# Sequence changes in a nanobody designed against an RsbU domain protein

The target was a phosphoserine phosphatase RsbU N-terminal domain-containing protein from Nocardioides.

Target sequence: MAGDVTDPLERFRLDYAPLLLRHLARRDESGLQAAYQLGRRAMQESVGLLDVVRVHNDLFLEVLATVRHLDEVLDLTETASTLLIDLVASFEVAQRGFMDARRGAQPE

Starting nanobody, numbered sequentially along its chain: QVQLQESGGGLVQAGGSLRLSCAASGRTDGIFAYGWYRQAPGKEREFVATIDVLDRTDYADSVKGRFTISRDNAKNTVYLQMNSLKPEDTAVYYCAAATLRRYRNGPDESSYNYWGQGTQVTVSS

Folding the sequences together gives this model.
């Protein structure tokens, strides 16, 4: 069922879709922190990196299906990329922490 | 899941103006586009205007230049400003909403799965 909030991946999709649409509409940085925090929550709930990227790609492809003029494509793609980068940035931070702990190195 | 309630209809003289409102409630964060449709007595329901979350708009030829669709995200409300009204604008006006998945084929009526109950607009000569 759409809207099953007990499934972390579905919860992520429901929360990410409006962020992506708003970011495409505003074309500014107001949504980037929200995307970063959503990525952190997704990871804490054991949603994988590949799953979040797939959700982003699926949603963005649906947006591209609504394009009326080809000249919109480059601008929409560049705008969506900025949100995707901040979404996945939280996974990079956590992965660095994991690698540092696994090597036994003291946090610097 | 989404409920739509139109308001602002009524009786107006030809040449006059009305503003219709459509309040959306429920799971509105998944809505990609809103539209207005109208149905005159004895006629098929016809497209009037649509707006999506990217603020792209489209209008039926019969209303271009006279009607303006807009939205207020803070209020989850869509508006139809109708100017220079004519007797042939007399109809029941319906608000409709579509999710991104349904809207991918454009503003066709089949793209909309949530509909309001309608509000009557009557333009007298």
């Amino acid at each position: 069922m759409a809207g099953d909030v007990t499934d972390p991946l579905e919860r992520f999709r429901l929360d990410y879709a409006p962020l992506l649409l708003r970011h495409l509409a505003r074309r500014d940085e107001s949504g980037l922190q929200a995307a970063y925090q959503l990525g952190r929550r997704a990871m804490q709930e054991s949603v994988g990196l590949l799953d979040v990227v797939r959700v982003h790609n699926d949603l963005f492809l649906e947006v591209l299906a609504t394009v009326r003029h080809l000249d919109e494509v480059l601008d929409l793609t560049e705008t969506a990329s900025t949100l995707l980068i901040d979404l996945v940035a939280s996974f990079e931070v956590a992965q660095r922490g994991f690698m540092d702990a696994r090597r036994g190195a003291q946090p610097e | 899941q989404v409920q739509l309630q139109e308001s602002g209809g009524g009786l107006v003289q030809a040449g006059g103006s009305l503003r219709l409102s459509c309040a959306a409630s429920g799971r509105t964060d998944g809505i990609f586009a809103y539209g207005w449709y109208r149905q005159a007595p004895g006629k098929e329901r016809e497209f009037v205007a649509t707006i999506d979350v990217l603020d792209r708009t489209d209008y039926a030829d019969s209303v271009k230049g006279r009607f303006t669709i807009s939205r207020d995200n803070a209020k989850n409300t869509v508006y139809l400003q109708m100017n220079s009204l004519k007797p042939e604008d007399t109809a029941v006006y319906y608000c409709a909403a579509a999710t991104l998945r349904r809207y991918r084929n454009g503003p066709d009526e089949s793209s909309y799965n949530y509909w309001g109950q309608g509000t009557q607009v009557t333009v007298s000569s």

All structures and binding outcomes below were predicted computationally, not measured.

## 1. Positions 50 and 103

The first candidate changed binder T to L at position 50 and Y to Q at position 103. T50 had grazed target R68, and Y103 had hydrogen-bonded to it. Introducing the pair greatly decreased predicted affinity, so the starting design remained the current lead. No reliable pose emerged, possibly because the shorter glutamine could not reach R68, although neither change was tested alone.

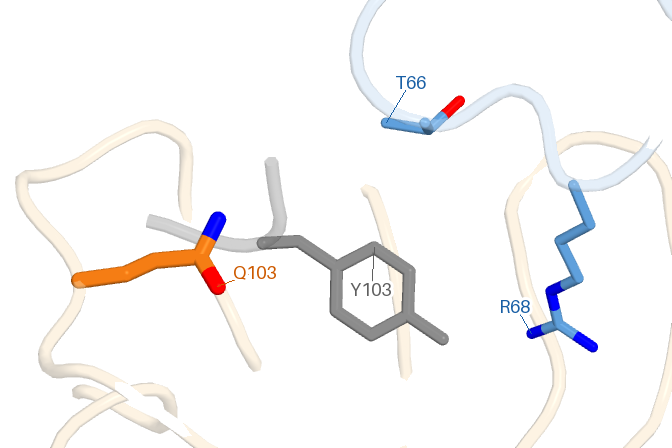
Y (gray) to Q (orange) at position 103, overlaid on the earlier pose, with target T66 and R68 (blue). Throughout, dashed lines are the polar contacts of just the one model drawn; some don't hold up in repeat predictions, and the text doesn't count them.

## 2. Positions 32 and 100

This candidate combined F to Q at position 32 with L to W at position 100. Binder F32 had rested against target L21 and T66, and L100 against target E62 and V63. By the prediction, this was a large loss for binding. The complex was uncertain; lost nonpolar contact or crowding by tryptophan could have been responsible.

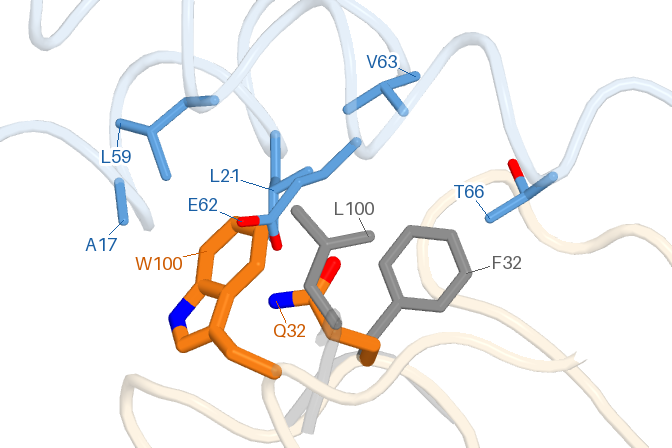
Both changes, overlaid on the earlier pose, with target L21, E62, V63 and T66.

## 3. Position 32

The change F to Y at position 32 added a hydroxyl to the CDR1 ring that lay against target L21 and T66. Predicted binding went down sharply, and no dependable pose remained. The site may have lacked room or a hydrogen-bonding partner for the added group.

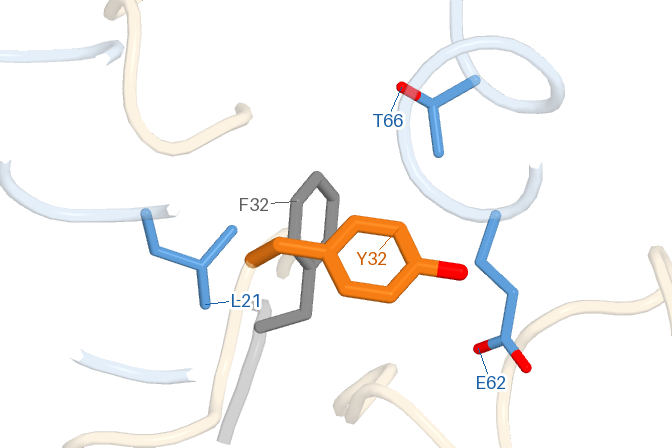
F to Y at position 32, with target L21, E62 and T66.

## 4. Positions 100 and 104

CDR3 received L to P at position 100 and R to E at position 104. L100 had contacted target E62 and V63, while R104 had brushed target A65 and T66. This sequence was predicted to bind far more loosely. Its placement was unresolved, but proline may have distorted the loop, or glutamate may have repelled target E62.

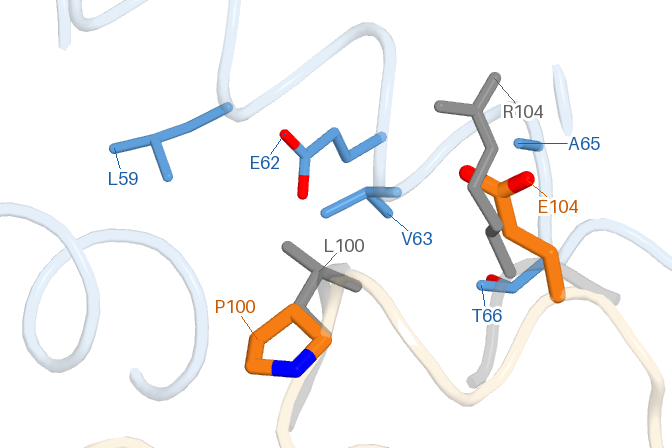
Both changes, overlaid on the earlier pose, with target E62, V63, A65 and T66.

## 5. Positions 27 and 54

The changes were R to I at position 27 and L to K at position 54. Binder R27 had skimmed target L14, and L54 had packed against target L24 and A25. Introducing them greatly decreased computed affinity and left no credible pose. A charged lysine plausibly suited that nonpolar patch poorly, though its effect was not isolated.

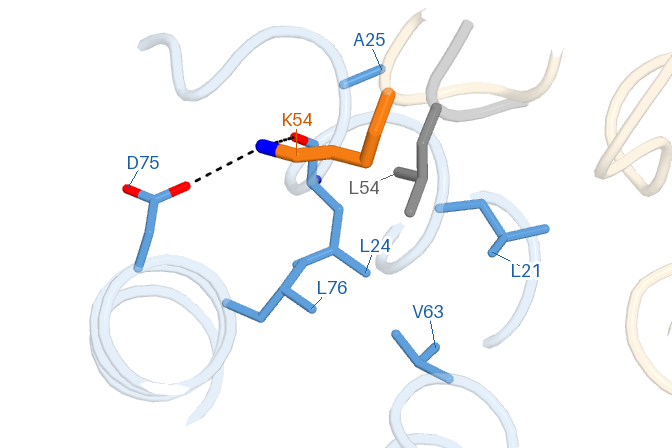
L to K at position 54, with target L24, A25, V63 and L76.

## 6. Positions 54 and 101

Here L to V at position 54 accompanied R to V at position 101. Binder L54 had met target L24 and A25, and R101 had lightly touched target E62. As modelled, the pair was a large loss for binding. New contacts could not be assigned, but valine, although nonpolar, may have been too short at position 54.

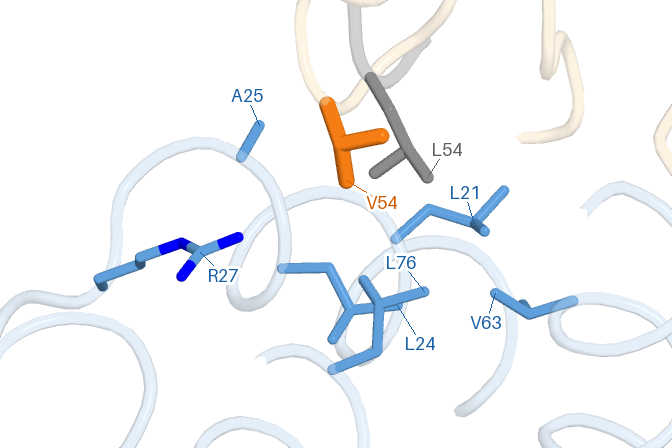
L to V at position 54, with target L24, A25, V63 and L76.

## 7. Positions 54 and 58

CDR2 received L to G at position 54 and D to H at position 58. L54 had covered target L24 and A25, and D58 had grazed target R68. Expected binding fell steeply, with no settled pose. Glycine removed a packing side chain and histidine removed a negative charge near R68; either could have mattered.

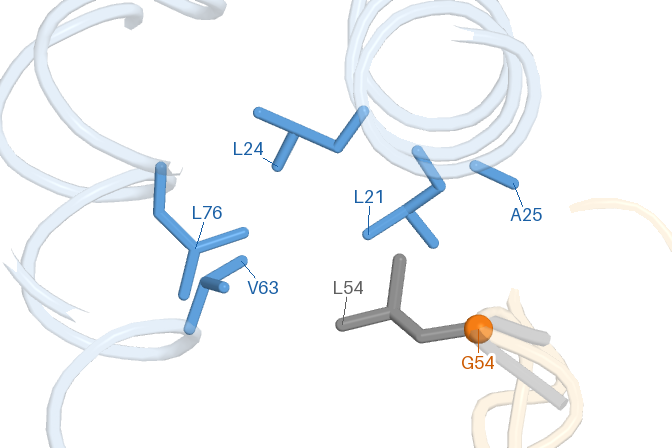
L to G at position 54, overlaid on the earlier pose, with target L24 and A25.

## 8. Positions 53 and 54

This candidate carried V to T at position 53 and L to K at position 54. Binder V53 had leaned on target L21, and L54 on target L24 and A25. The sequence was predicted to bind much more loosely. It could not be placed reliably, perhaps because two polar side chains now faced a hydrophobic helix surface.

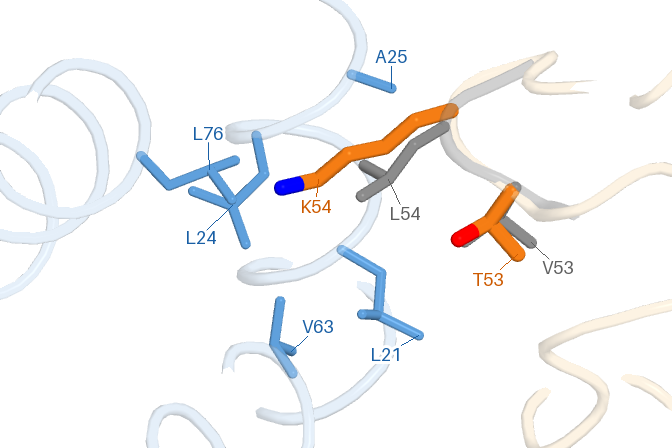
Both changes, overlaid on the earlier pose, with target L21, L24 and A25.

## 9. Position 54

A single change, L to E at position 54, replaced the binder's contact with target L24 and A25. Introducing it greatly decreased predicted affinity. No trustworthy pose was found, consistent with the cost of stripping water from a carboxylate beside nonpolar residues.

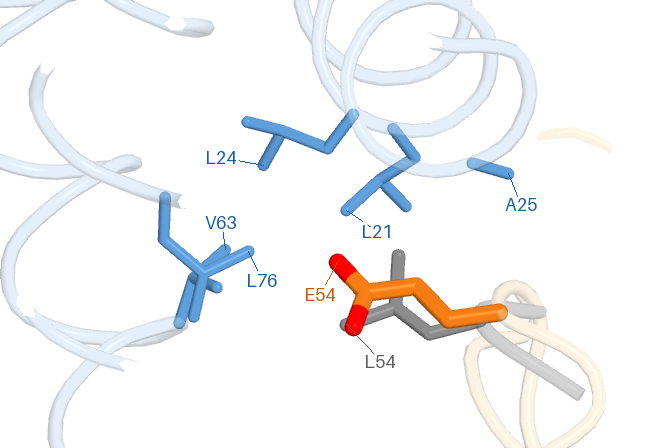
L to E at position 54, overlaid on the earlier pose, with target L24 and A25.

## 10. Position 54

The change L to F at position 54 replaced the same contact with target L24 and A25. By the prediction, this was a gain for binding, and the candidate became the current lead. F54 kept both contacts and also reached target V63 and L76, while binder R56 gained packing against target R68. The larger ring probably filled a hydrophobic pocket that leucine had only partly occupied.

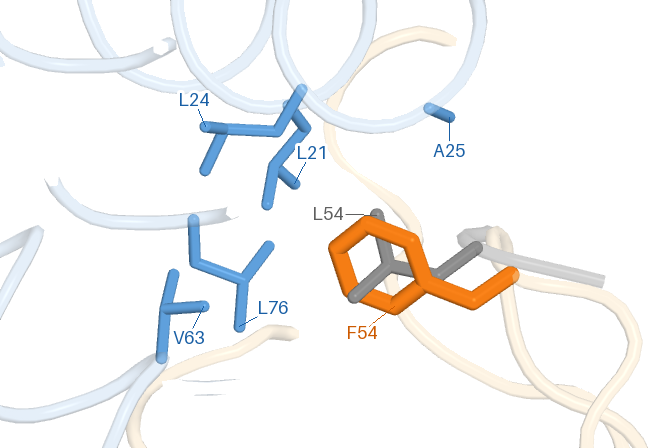
L to F at position 54, with target L24, A25, V63 and L76.

## 11. Position 56

Next came R to K at position 56. Binder R56 had hydrogen-bonded to the backbone and side chain of target T66, packed against T66 and the like-charged R68, and formed a salt bridge with target E72. Predicted binding went down. K56 retained only the salt bridge, although binder Y103 gained packing against T66. Charge alone apparently could not replace arginine's flat guanidinium group and its several hydrogen-bond donors.

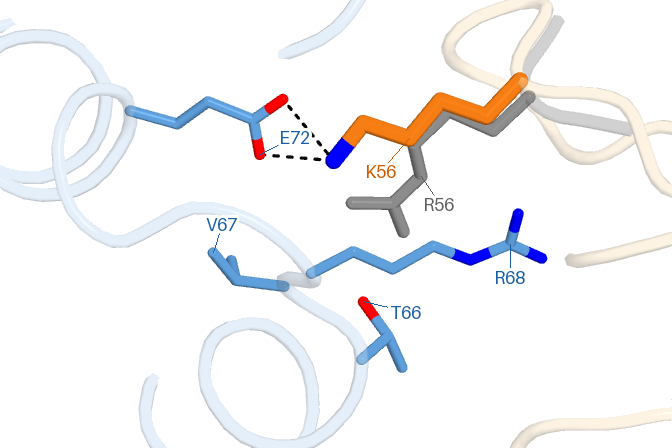
R to K at position 56, with target T66, R68 and E72.

## 12. Position 54

The change F to I at position 54 replaced the ring touching target L24, A25, V63 and L76. The resulting sequence was modelled as binding far more loosely, without a reliable pose. Isoleucine, branched near the backbone like valine, may have had the wrong shape to reach into the pocket.

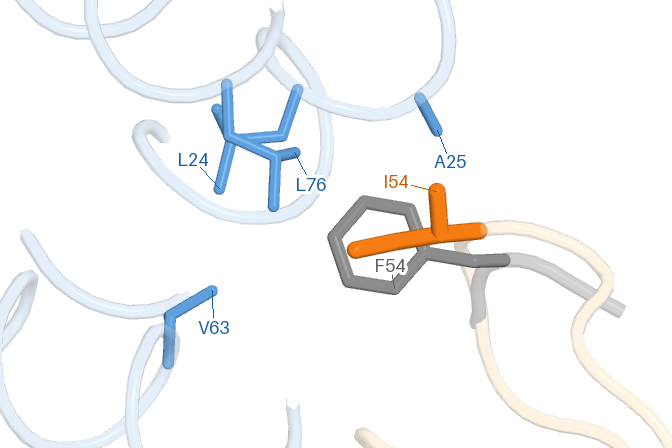
F to I at position 54, with target L24, A25, V63 and L76.

## 13. Positions 30 and 104

This candidate paired G to L at position 30 with R to K at position 104. Binder G30 had grazed target P18, and R104 had brushed target E62 and A65. Introducing both increased predicted affinity, and they joined F54 in the current lead. L30 packed against target L14 and P18, whereas K104 only skimmed target E62, A65 and T66. The added nonpolar contact was a plausible cause, but the two effects were not separated.

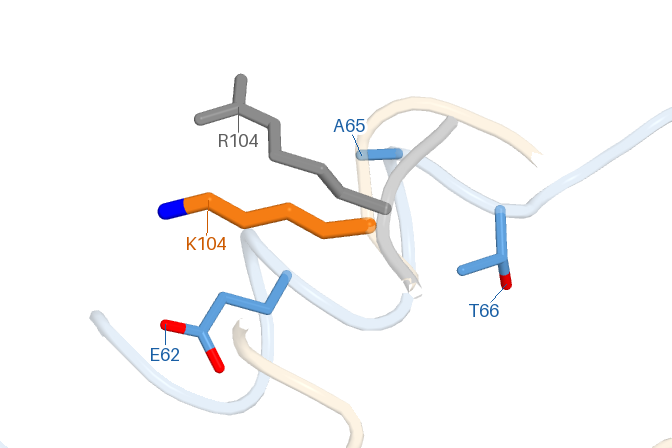
R to K at position 104, with target E62, A65 and T66.

## 14. Position 100

The change L to Y at position 100 altered the CDR3 residue resting on target E62 and V63. As computed, it was a large loss for binding. The pose was indeterminate; a rigid ring with a polar tip may not have fitted the space that held leucine.

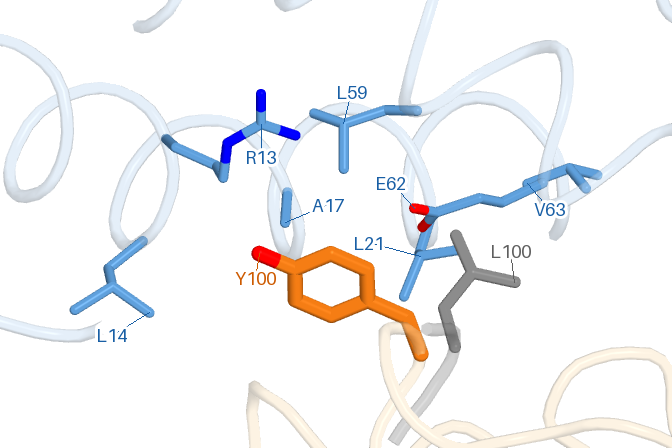
L to Y at position 100, with target L59, E62 and V63.

## 15. Positions 31 and 105

The binder received I to T at position 31 and N to G at position 105. Neither original residue had touched the target consistently. Predicted binding dropped steeply, and no dependable complex emerged. The contacts did not explain this result.

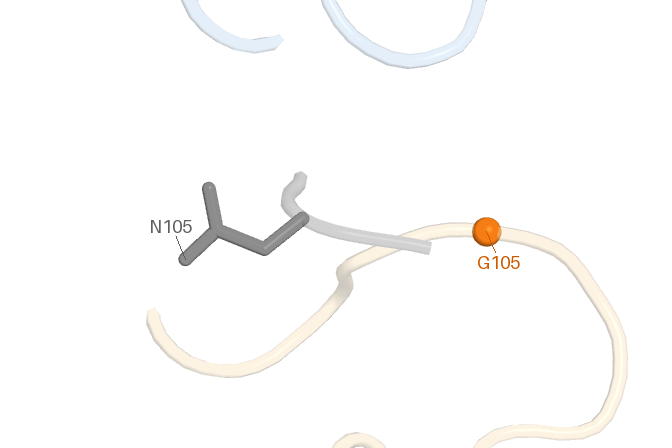
N to G at position 105, overlaid on the earlier pose, with no target residue near enough to draw.

## 16. Positions 56 and 100

The changes were R to L at position 56 and L to E at position 100. Binder R56 had engaged target T66, R68 and E72, and L100 had contacted target E62 and V63. This sequence was predicted to bind far more loosely and had no clear pose. Leucine could not supply arginine's polar bonds, and glutamate may have repelled E62.

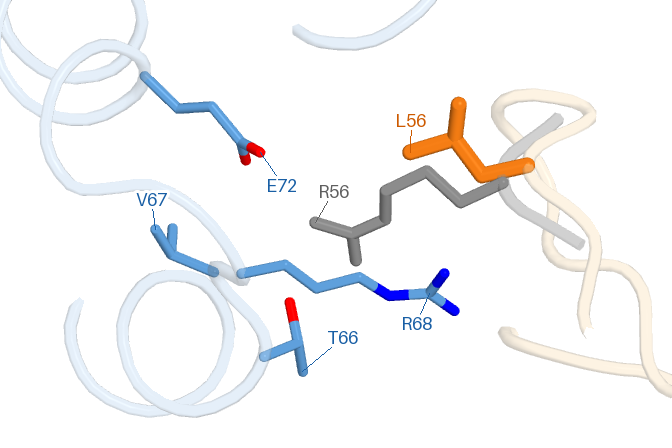
R to L at position 56, overlaid on the earlier pose, with target T66, R68 and E72.

## 17. Positions 57 and 100

Here T to Q at position 57 accompanied L to H at position 100. The backbone of binder T57 had hydrogen-bonded to target R68, and L100 had met target E62 and V63. Introducing the pair greatly decreased modelled affinity, leaving the contacts uncertain. Since glutamine could in principle keep a backbone bond, the loss of leucine was the likelier, though unproven, cause.

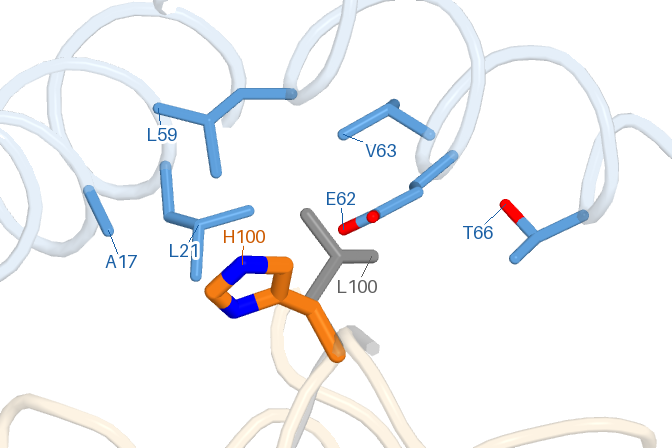
L to H at position 100, with target L59, E62 and V63.

## 18. Position 52

The change D to L at position 52 replaced a CDR2 residue in marginal contact with target R68. By the prediction, it was a large loss for binding. L52 made no consistent contact, and binder F54 lost its packing against target L24, A25 and V63. The aspartate may have held the loop in the shape that presented F54.

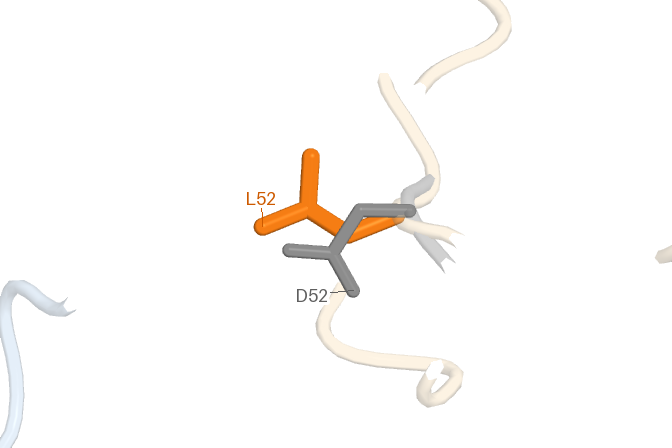
D to L at position 52, with the earlier binder overlaid on the new pose and no target residue near enough to draw.

## 19. Positions 101 and 102

CDR3 received R to S at position 101 and R to S at position 102. R101 had lain near the like-charged target R13, while R102 had made no consistent contact. Predicted binding went up, and the candidate became the current lead. S101 grazed target E62, and S102 had no steady partner. Reduced charge repulsion was a likely reason, though neither change was tested alone.

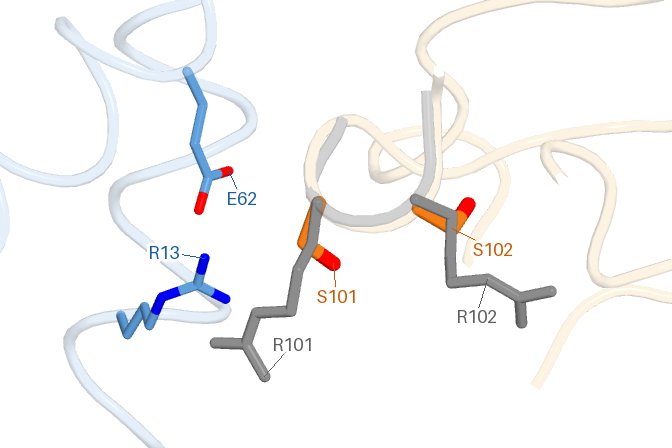
R to S at positions 101 and 102, with target R13 and E62.

## Final design and interface preferences

Candidate 19 was the best overall, with a confidently modelled interface and far better predicted binding than the start. It carried G to L at position 30, L to F at position 54, R to S at positions 101 and 102, and R to K at position 104.

Final sequence: QVQLQESGGGLVQAGGSLRLSCAASGRTDLIFAYGWYRQAPGKEREFVATIDVFDRTDYADSVKGRFTISRDNAKNTVYLQMNSLKPEDTAVYYCAAATLSSYKNGPDESSYNYWGQGTQVTVSS

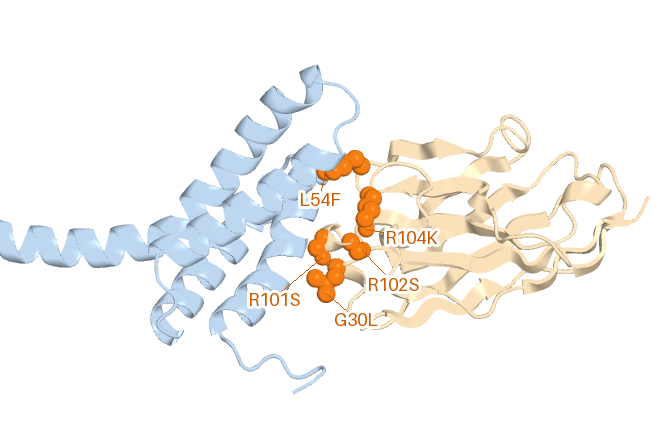
The final complex, with the target pale blue, the binder pale orange and side chains differing from the start as orange spheres.

The predictions favored closely fitted nonpolar side chains against the target's helices. Binder F54 occupied the patch formed by target L24, A25, V63 and L76. Binder F32 covered target L21 and T66, and binder L100 met target E62 and V63; every candidate replacing either fared far worse. Binder D29 and L30 added packing against target P18.

Around the target's V67–R68 loop, the predictions favored polar bonds. Arginine at binder position 56 linked target T66 and E72, while binder T57 and D58 held target R68 through a backbone hydrogen bond and a salt bridge, respectively. Binder Y103 packed against target T66, and binder R27 and N105 hydrogen-bonded to the target backbone at L14 and A65, respectively.

The predictions disfavored charged, small or beta-branched residues at binder position 54, a hydroxyl on the ring at 32, tyrosine at 100 and lysine at 56. They also preferred serines to the arginine pair at 101 and 102, near target R13. Residues with little direct contact were not necessarily free to change: predicted binding favored keeping binder D52, and keeping I31 and N105 over replacing both.